Scientist: The target is acylphosphatase from Cytophagales: MKNLRILVSGKVQGVFFRASARSEAKAQNLVGFAKNLPDGDVLIEAMGEEESLEKFLKWCSRGPIMAQVNSVKTEEIPLSDFTSFDINY

The starting nanobody, numbered sequentially along its chain, is: EVQLVESGGGLVQAGGSLRLFCAASGFTFSKYIMSWLRQAPGKRREWVALILSLGVADYADSVKDRFTISRDNAKNTVSLQMNSLKPEDTAIYFCARARPGIVGEEERHYAYWGQGTQVTVSS

Computed backbone of the complex, before any changes:
């Protein structure tokens, strides 16, 4: 069980990134959130099993069809009390 | 000191196969994303495939379904099985280690690589 802070940079807002990330996280049994940042990045916290997190990270590096992902940066963070994967505004 | 040493390159006819190997040392191999990149004559180095610590892999569209990346964390090796080779696959192939915490499909996402191994595919 791990929790990751994931910062996705590129042309990643306005392309359904957060909604697509929620769908992928749900498929991988991950909990957390996805949020647009003022600088144009998408911030994700994702918590779950390490293998599921690896699959999710691979997905983030490509994103949905209209996204142009320039980088994915990760940092391990303390476990949290998430119970679902939400889109935060 | 981080070292990556590629081997297994050579001359092969179109439609043939090769298997590349990369021996890694000087770091905790099992903790890092590893990749293969290639540089064709007169072109920029391009990403070919990556493999995450637990074996999740991804590929450039041009090699998908023909190439398979794998890793052996016990032996600190990465390999690239290349099938159905085309003349367009002719390049120097480099094994690379990702920058810490970075997942990416571009040369700038990688900080260390070896001297490369030449793959030449004749028609």
């Amino acid at each position: 069980m791990k929790n990751l802070r994931i910062l996705v940079s590129g042309k990643v807002q306005g392309v359904f990134f957060r909604a697509s990330a929620r769908s992928e996280a749900k498929a991988q049994n991950l909990v957390g959130f996805a949020k647009n940042l003022p600088d144009g990045d998408v911030l994700i916290e994702a918590m779950g099993e390490e293998e599921s997190l690896e699959k999710f990270l691979k997905w983030c590096s490509r994103g949905p069809i209209m996204a142009q992902v320039n980088s994915v940066k990760t940092e391990e963070i303390p476990l949290s009390d998430f119970t679902s994967f939400d889109i935060n505004y | 000191e981080v070292q990556l040493v590629e081997s297994g390159g050579g001359l092969v006819q179109a439609g043939g196969s090769l298997r590349l190997f990369c021996a890694a040392s000087g770091f905790t191999f099992s903790k890092y994303i590893m990749s293969w990149l290639r540089q064709a004559p007169g072109k920029r180095r391009e990403w070919v495939a990556l493999i995450l610590s637990l074996g999740v892999a991804d590929y450039a569209d041009s090699v998908k379904d023909r190439f398979t990346i794998s890793r052996d964390n016990a032996k600190n090796t990465v390999s690239l099985q290349m099938n159905s080779l085309k003349p367009e696959d002719t390049a120097i192939y480099f094994c690379a280690r990702a920058r810490p915490g970075i997942v990416g499909e571009e040369e700038r996402h990688y900080a260390y690589w070896g001297q490369g191994t030449q793959v030449t595919v004749s028609s």

All structures and binding outcomes here are computed, with no measured affinities behind them.

The first design makes V56Y and R108G in the binder. V56, in CDR2, rests against the target's E54, K55 and K58, while R108, in CDR3, hydrogen-bonds to the backbone of target N70. What happens?

Colleague: Predicted binding is far weaker, and the model cannot place the binder reliably. Tyrosine may crowd the target helix, and glycine may loosen CDR3, but the effects cannot be separated. The starting sequence remains our template, the best design so far.

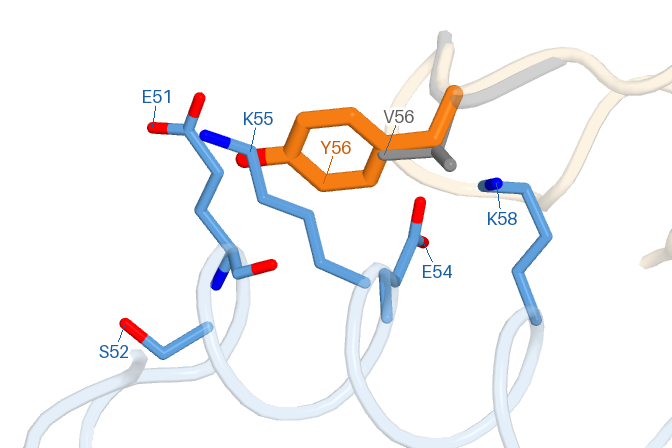
Binder V56Y near target E54, K55 and K58, overlaid on the template's pose, with the old side chain gray, the new one orange and target residues blue. Dashes in these pictures mark polar contacts in a single prediction; the text goes by what most predictions agree on, which may be fewer bonds.

Scientist: What about V56Y with V103F? The binder's V103 touches target V72, and their backbones share a hydrogen bond.

Colleague: This design is much less likely to bind, by the model, and has no dependable pose. Both designs contain Y56, which casts suspicion on it, though phenylalanine could also be too bulky beside the target strand.

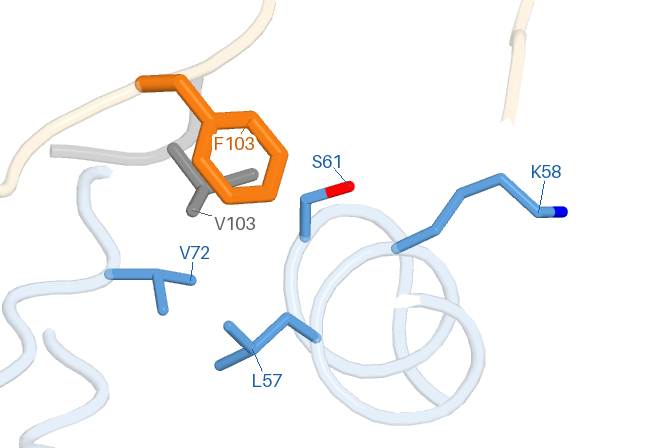
Binder V103F, overlaid on the template's pose, near target L57, S61 and V72.

Scientist: Next come L52P and I102K. The binder's L52 leans on target E54, and its I102 on target K73.

Colleague: The predicted effect is strongly negative, with the binding position unresolved. Proline may distort CDR2, and lysine would bring a positive charge near the target's K73.

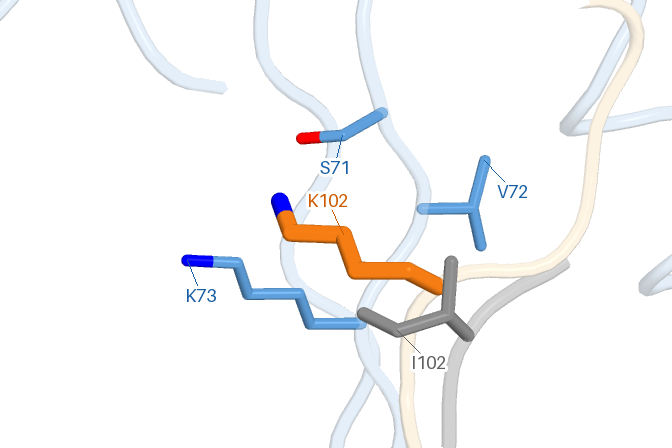
Binder I102K, overlaid on the template's pose, beside target S71, V72 and K73.

Scientist: And L54T with G101F? Binder L54 lies against target E50, E51 and E54, and the backbone of binder G101 hydrogen-bonds to target T74.

Colleague: Modelled binding is much weaker, and no convincing complex forms. Glycine probably allows a close backbone approach that a ring would obstruct, although the shorter threonine may contribute too.

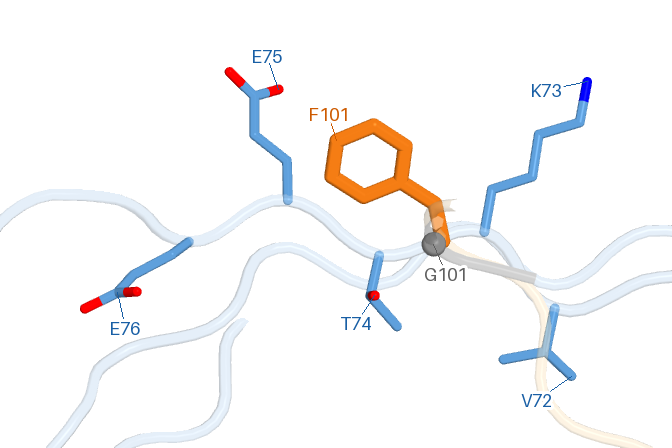
Binder G101F beside target K73, T74 and E75.

Scientist: How do L52F and V103I fare? These replace the binder's leucine against target E54 and its valine against target V72.

Colleague: The model rates this design far more likely to bind, and it becomes the template. F52 reaches the target's L57 and K58 as well as E54. I103 keeps the V72 contacts and also meets L57, while the backbone of binder A57 gains a hydrogen bond to target K58. Covering the nonpolar L57 from both loops plausibly helps, though neither substitution can take sole credit.

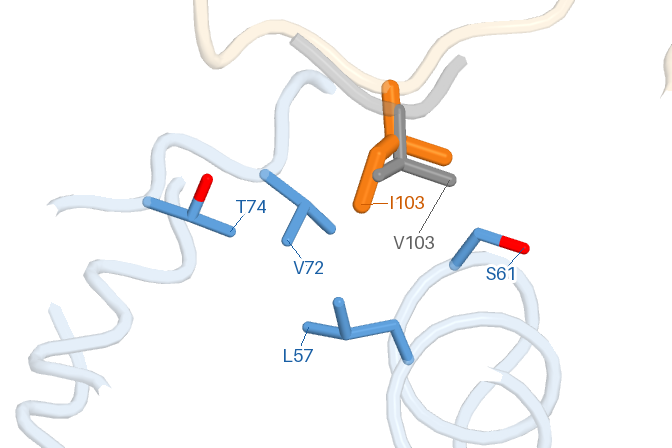
Binder V103I among target L57, S61, V72 and T74.

Scientist: Suppose those binder residues, both now touching target L57, undergo F52I and I103S.

Colleague: Predicted binding falls sharply, leaving no trustworthy pose. A smaller side chain at 52 and a polar one at 103 would presumably leave that leucine poorly covered.

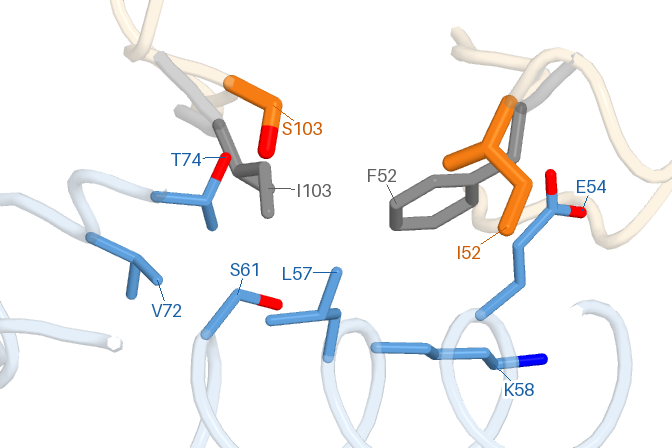
Binder F52I and I103S, overlaid on the template's pose, near target E54, L57, K58 and V72.

Scientist: What of L54R and E105Y? Binder L54 sits by the target's E50, E51 and E54, and binder E105 forms a salt bridge with target R62.

Colleague: The predicted effect is neutral, so the template stays. R54 retains target E50 and E54 but leaves E51. Y105 rests on target S61 instead of R62, and binder I102 loses touch with target K73. Arginine may suit its acidic surroundings enough to offset the losses, or those contacts may matter little.

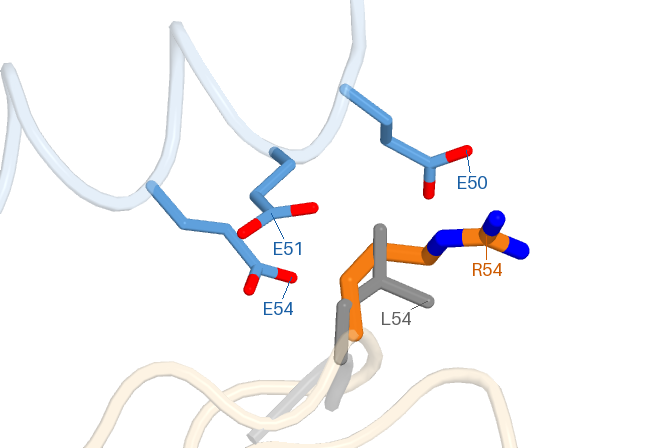
Binder L54R beside target E50, E51 and E54.

Scientist: Another design pairs Y59S with E105R. Both original binder residues engage target R62, Y59 through its backbone and E105 through the salt bridge.

Colleague: Predicted binding is stronger, and both substitutions enter the template. S59 keeps the backbone bond. R105 hydrogen-bonds to target S61 and lies against S61 and R62, despite the latter's like charge. The new bond may outweigh that repulsion, but the serine could also be responsible.

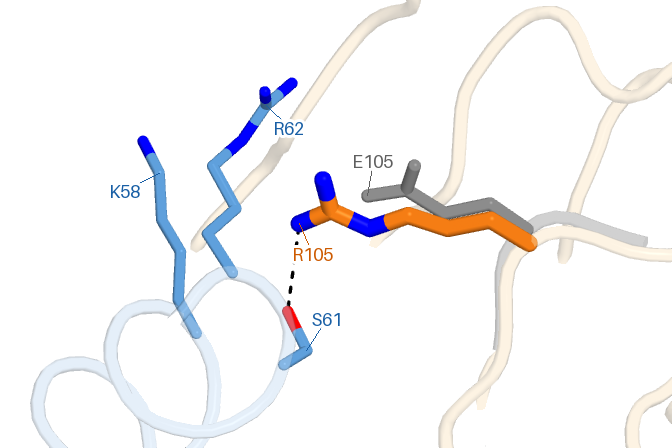
Binder E105R near target K58, S61 and R62.

Scientist: Now take S53P and I103V. The backbone of binder S53 hydrogen-bonds to target E54, and binder I103 contacts target L57 and V72.

Colleague: The predicted effect is positive, making this the template. P53 only grazes E54, while V103 preserves the isoleucine's contacts, including L57. The contacts don't explain the gain. Proline might hold CDR2 in a useful shape.

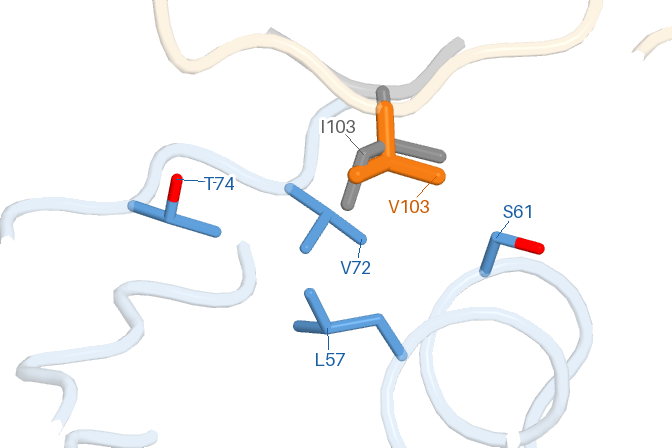
Binder I103V among target L57, S61, V72 and T74.

Scientist: What follows from L54H and R105E? The binder's leucine touches target E50, E51 and E54, and its arginine bonds to the side chain and backbone of target S61.

Colleague: By the model, that design is less likely to bind. H54 adds a hydrogen bond to E54 but leaves E51. E105 restores the salt bridge with target R62 and still bonds to the S61 side chain, though not its backbone. Either substitution could be costly, and pairing opposite charges is not enough here.

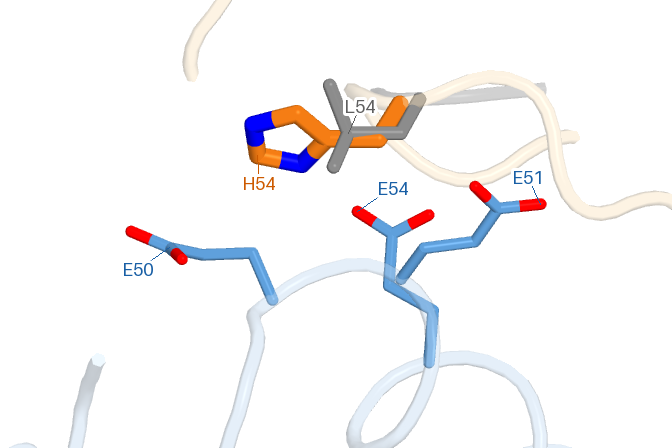
Binder L54H beside target E50, E51 and E54.

Scientist: Consider P53K with V56R. Binder P53 hardly meets target E54, whereas V56 nestles against the target's E54, K55 and K58.

Colleague: Computed binding is far weaker. Both new residues make backbone hydrogen bonds to E54, and R56 keeps the valine's neighbours, but binder V103 loses target L57. A long, positive side chain beside the target's lysines may shift the fit, and removing proline may relax the loop.

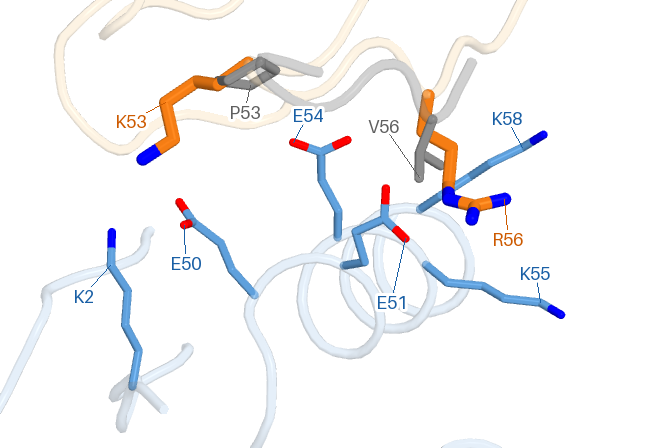
Binder P53K and V56R near target E51, E54, K55 and K58.

Scientist: And L54H together with V103L? Binder L54 lies on the target's glutamates, and binder V103 on target L57 and V72.

Colleague: The pair has a negative predicted effect. H54 again trades target E51 for a hydrogen bond to E54, and L103 additionally reaches target S61. However, binder G101 loses a hydrogen bond to target T74, and binder H109 its bond to target N70. Leucine may nudge CDR3 out of alignment, though histidine has now appeared in two setbacks.

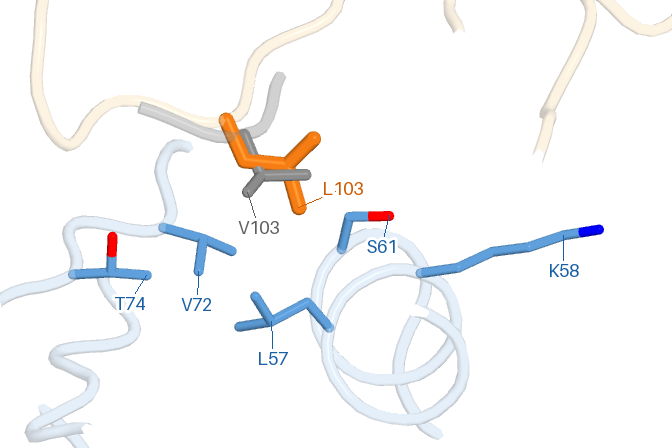
Binder V103L among target L57, S61, V72 and T74.

Scientist: How about V56F and S59Y? Binder V56 contacts target E54, K55 and K58, and the backbone of binder S59 bonds to target R62.

Colleague: Binding becomes much less likely, according to the model. Y59 keeps the backbone bond, but F56 touches target E51 in place of K58, and binder V103 parts from target L57. The ring may wedge the binder out of position, while the tyrosine may undo part of an earlier gain.

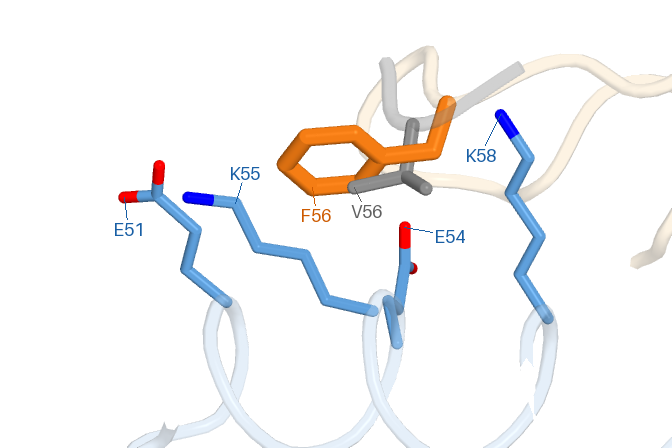
Binder V56F beside target E51, E54, K55 and K58.

Scientist: Next are F52K and I102Q. Binder F52 spans target E54, L57 and K58, and binder I102 lies along target K73.

Colleague: There is a large drop in predicted binding, and the model finds no reliable arrangement. Both substitutions replace nonpolar side chains with polar ones. Lysine probably covers L57 poorly and may repel K58.

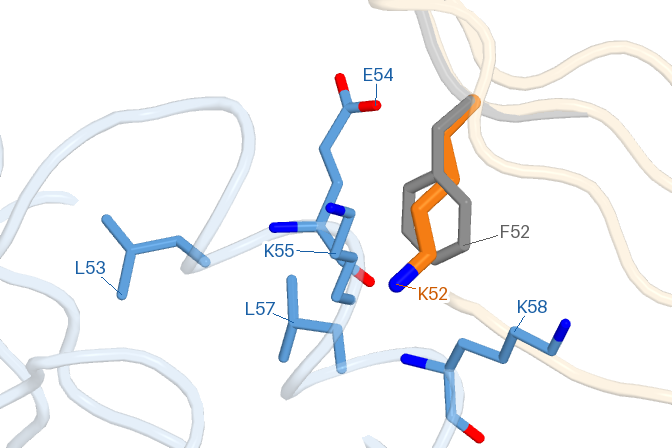
Binder F52K, overlaid on the template's pose, near target E54, L57 and K58.

Scientist: What do A57L and I102F do? Binder A57 bonds through its backbone to target K58, and I102 is again the residue against target K73.

Colleague: Predicted binding is essentially unchanged, and the template is kept. Both new residues preserve those contacts, although binder R105 loses a hydrogen bond to target S61. A backbone bond can plausibly survive a side-chain swap, and phenylalanine can lie along a lysine's carbon chain much as isoleucine does.

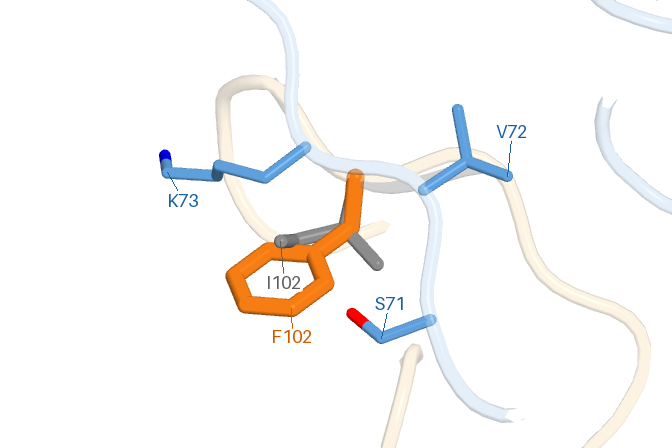
Binder I102F beside target S71, V72 and K73.

Scientist: And V56H with V103I? The first binder valine touches target E54, K55 and K58, and the second target L57 and V72.

Colleague: The model predicts weaker binding. I103 keeps the valine's contacts, while H56 hydrogen-bonds to E54 and exchanges K58 for target E51. Binder G55 gains a backbone bond to E54, and binder H109 meets target S71. But binder D58 comes away from K58, and the binder's R108 and H109 both lose their bonds to target N70. Since isoleucine was accommodated earlier, histidine seems the likelier cause, though it is not isolated.

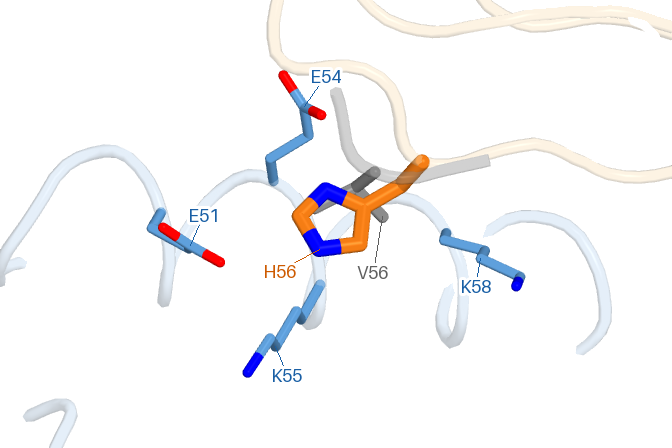
Binder V56H beside target E51, E54, K55 and K58.

Scientist: Which design comes out best overall?

Colleague: The template carrying L52F, S53P, Y59S and E105R, with position 103 back at valine. It has a confidently modelled interface and far stronger predicted binding than the start. Its sequence is: EVQLVESGGGLVQAGGSLRLFCAASGFTFSKYIMSWLRQAPGKRREWVALIFPLGVADSADSVKDRFTISRDNAKNTVSLQMNSLKPEDTAIYFCARARPGIVGREERHYAYWGQGTQVTVSS

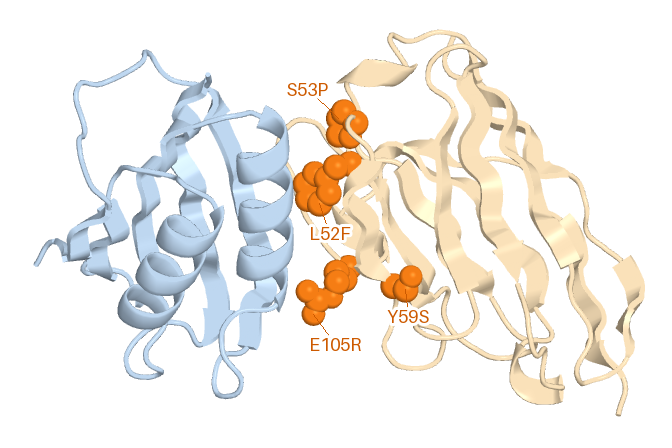
The whole final complex, with the target pale blue, the binder pale orange and side chains that differ from the start as orange spheres.

Scientist: So what does this target want from a binder?

Colleague: The predictions favor nonpolar cover for target L57 from both loops, with phenylalanine at binder position 52 and valine or isoleucine at 103. Along the target helix, they favor the binder's compact V56 and its L54, with P53 possibly steadying the loop. The binder's D58 and D61 form salt bridges with target R62, and its S59 and R105 are favored as a pair near target S61 and R62.

Along the target strand, the favored designs rely on backbone hydrogen bonds: binder G101 to target T74, binder V103 to target V72, and binder R108 and H109 to target N70. Isoleucine or phenylalanine at binder position 102 suits target K73.

The predictions argue against larger residues at binder position 56, histidine at 54, bulk at 101, and polar residues at 52, 102 or 103. Because substitutions always come in pairs here, each single-position preference is an inference. Added hydrogen bonds do not reliably improve predicted binding when the fit elsewhere is disturbed.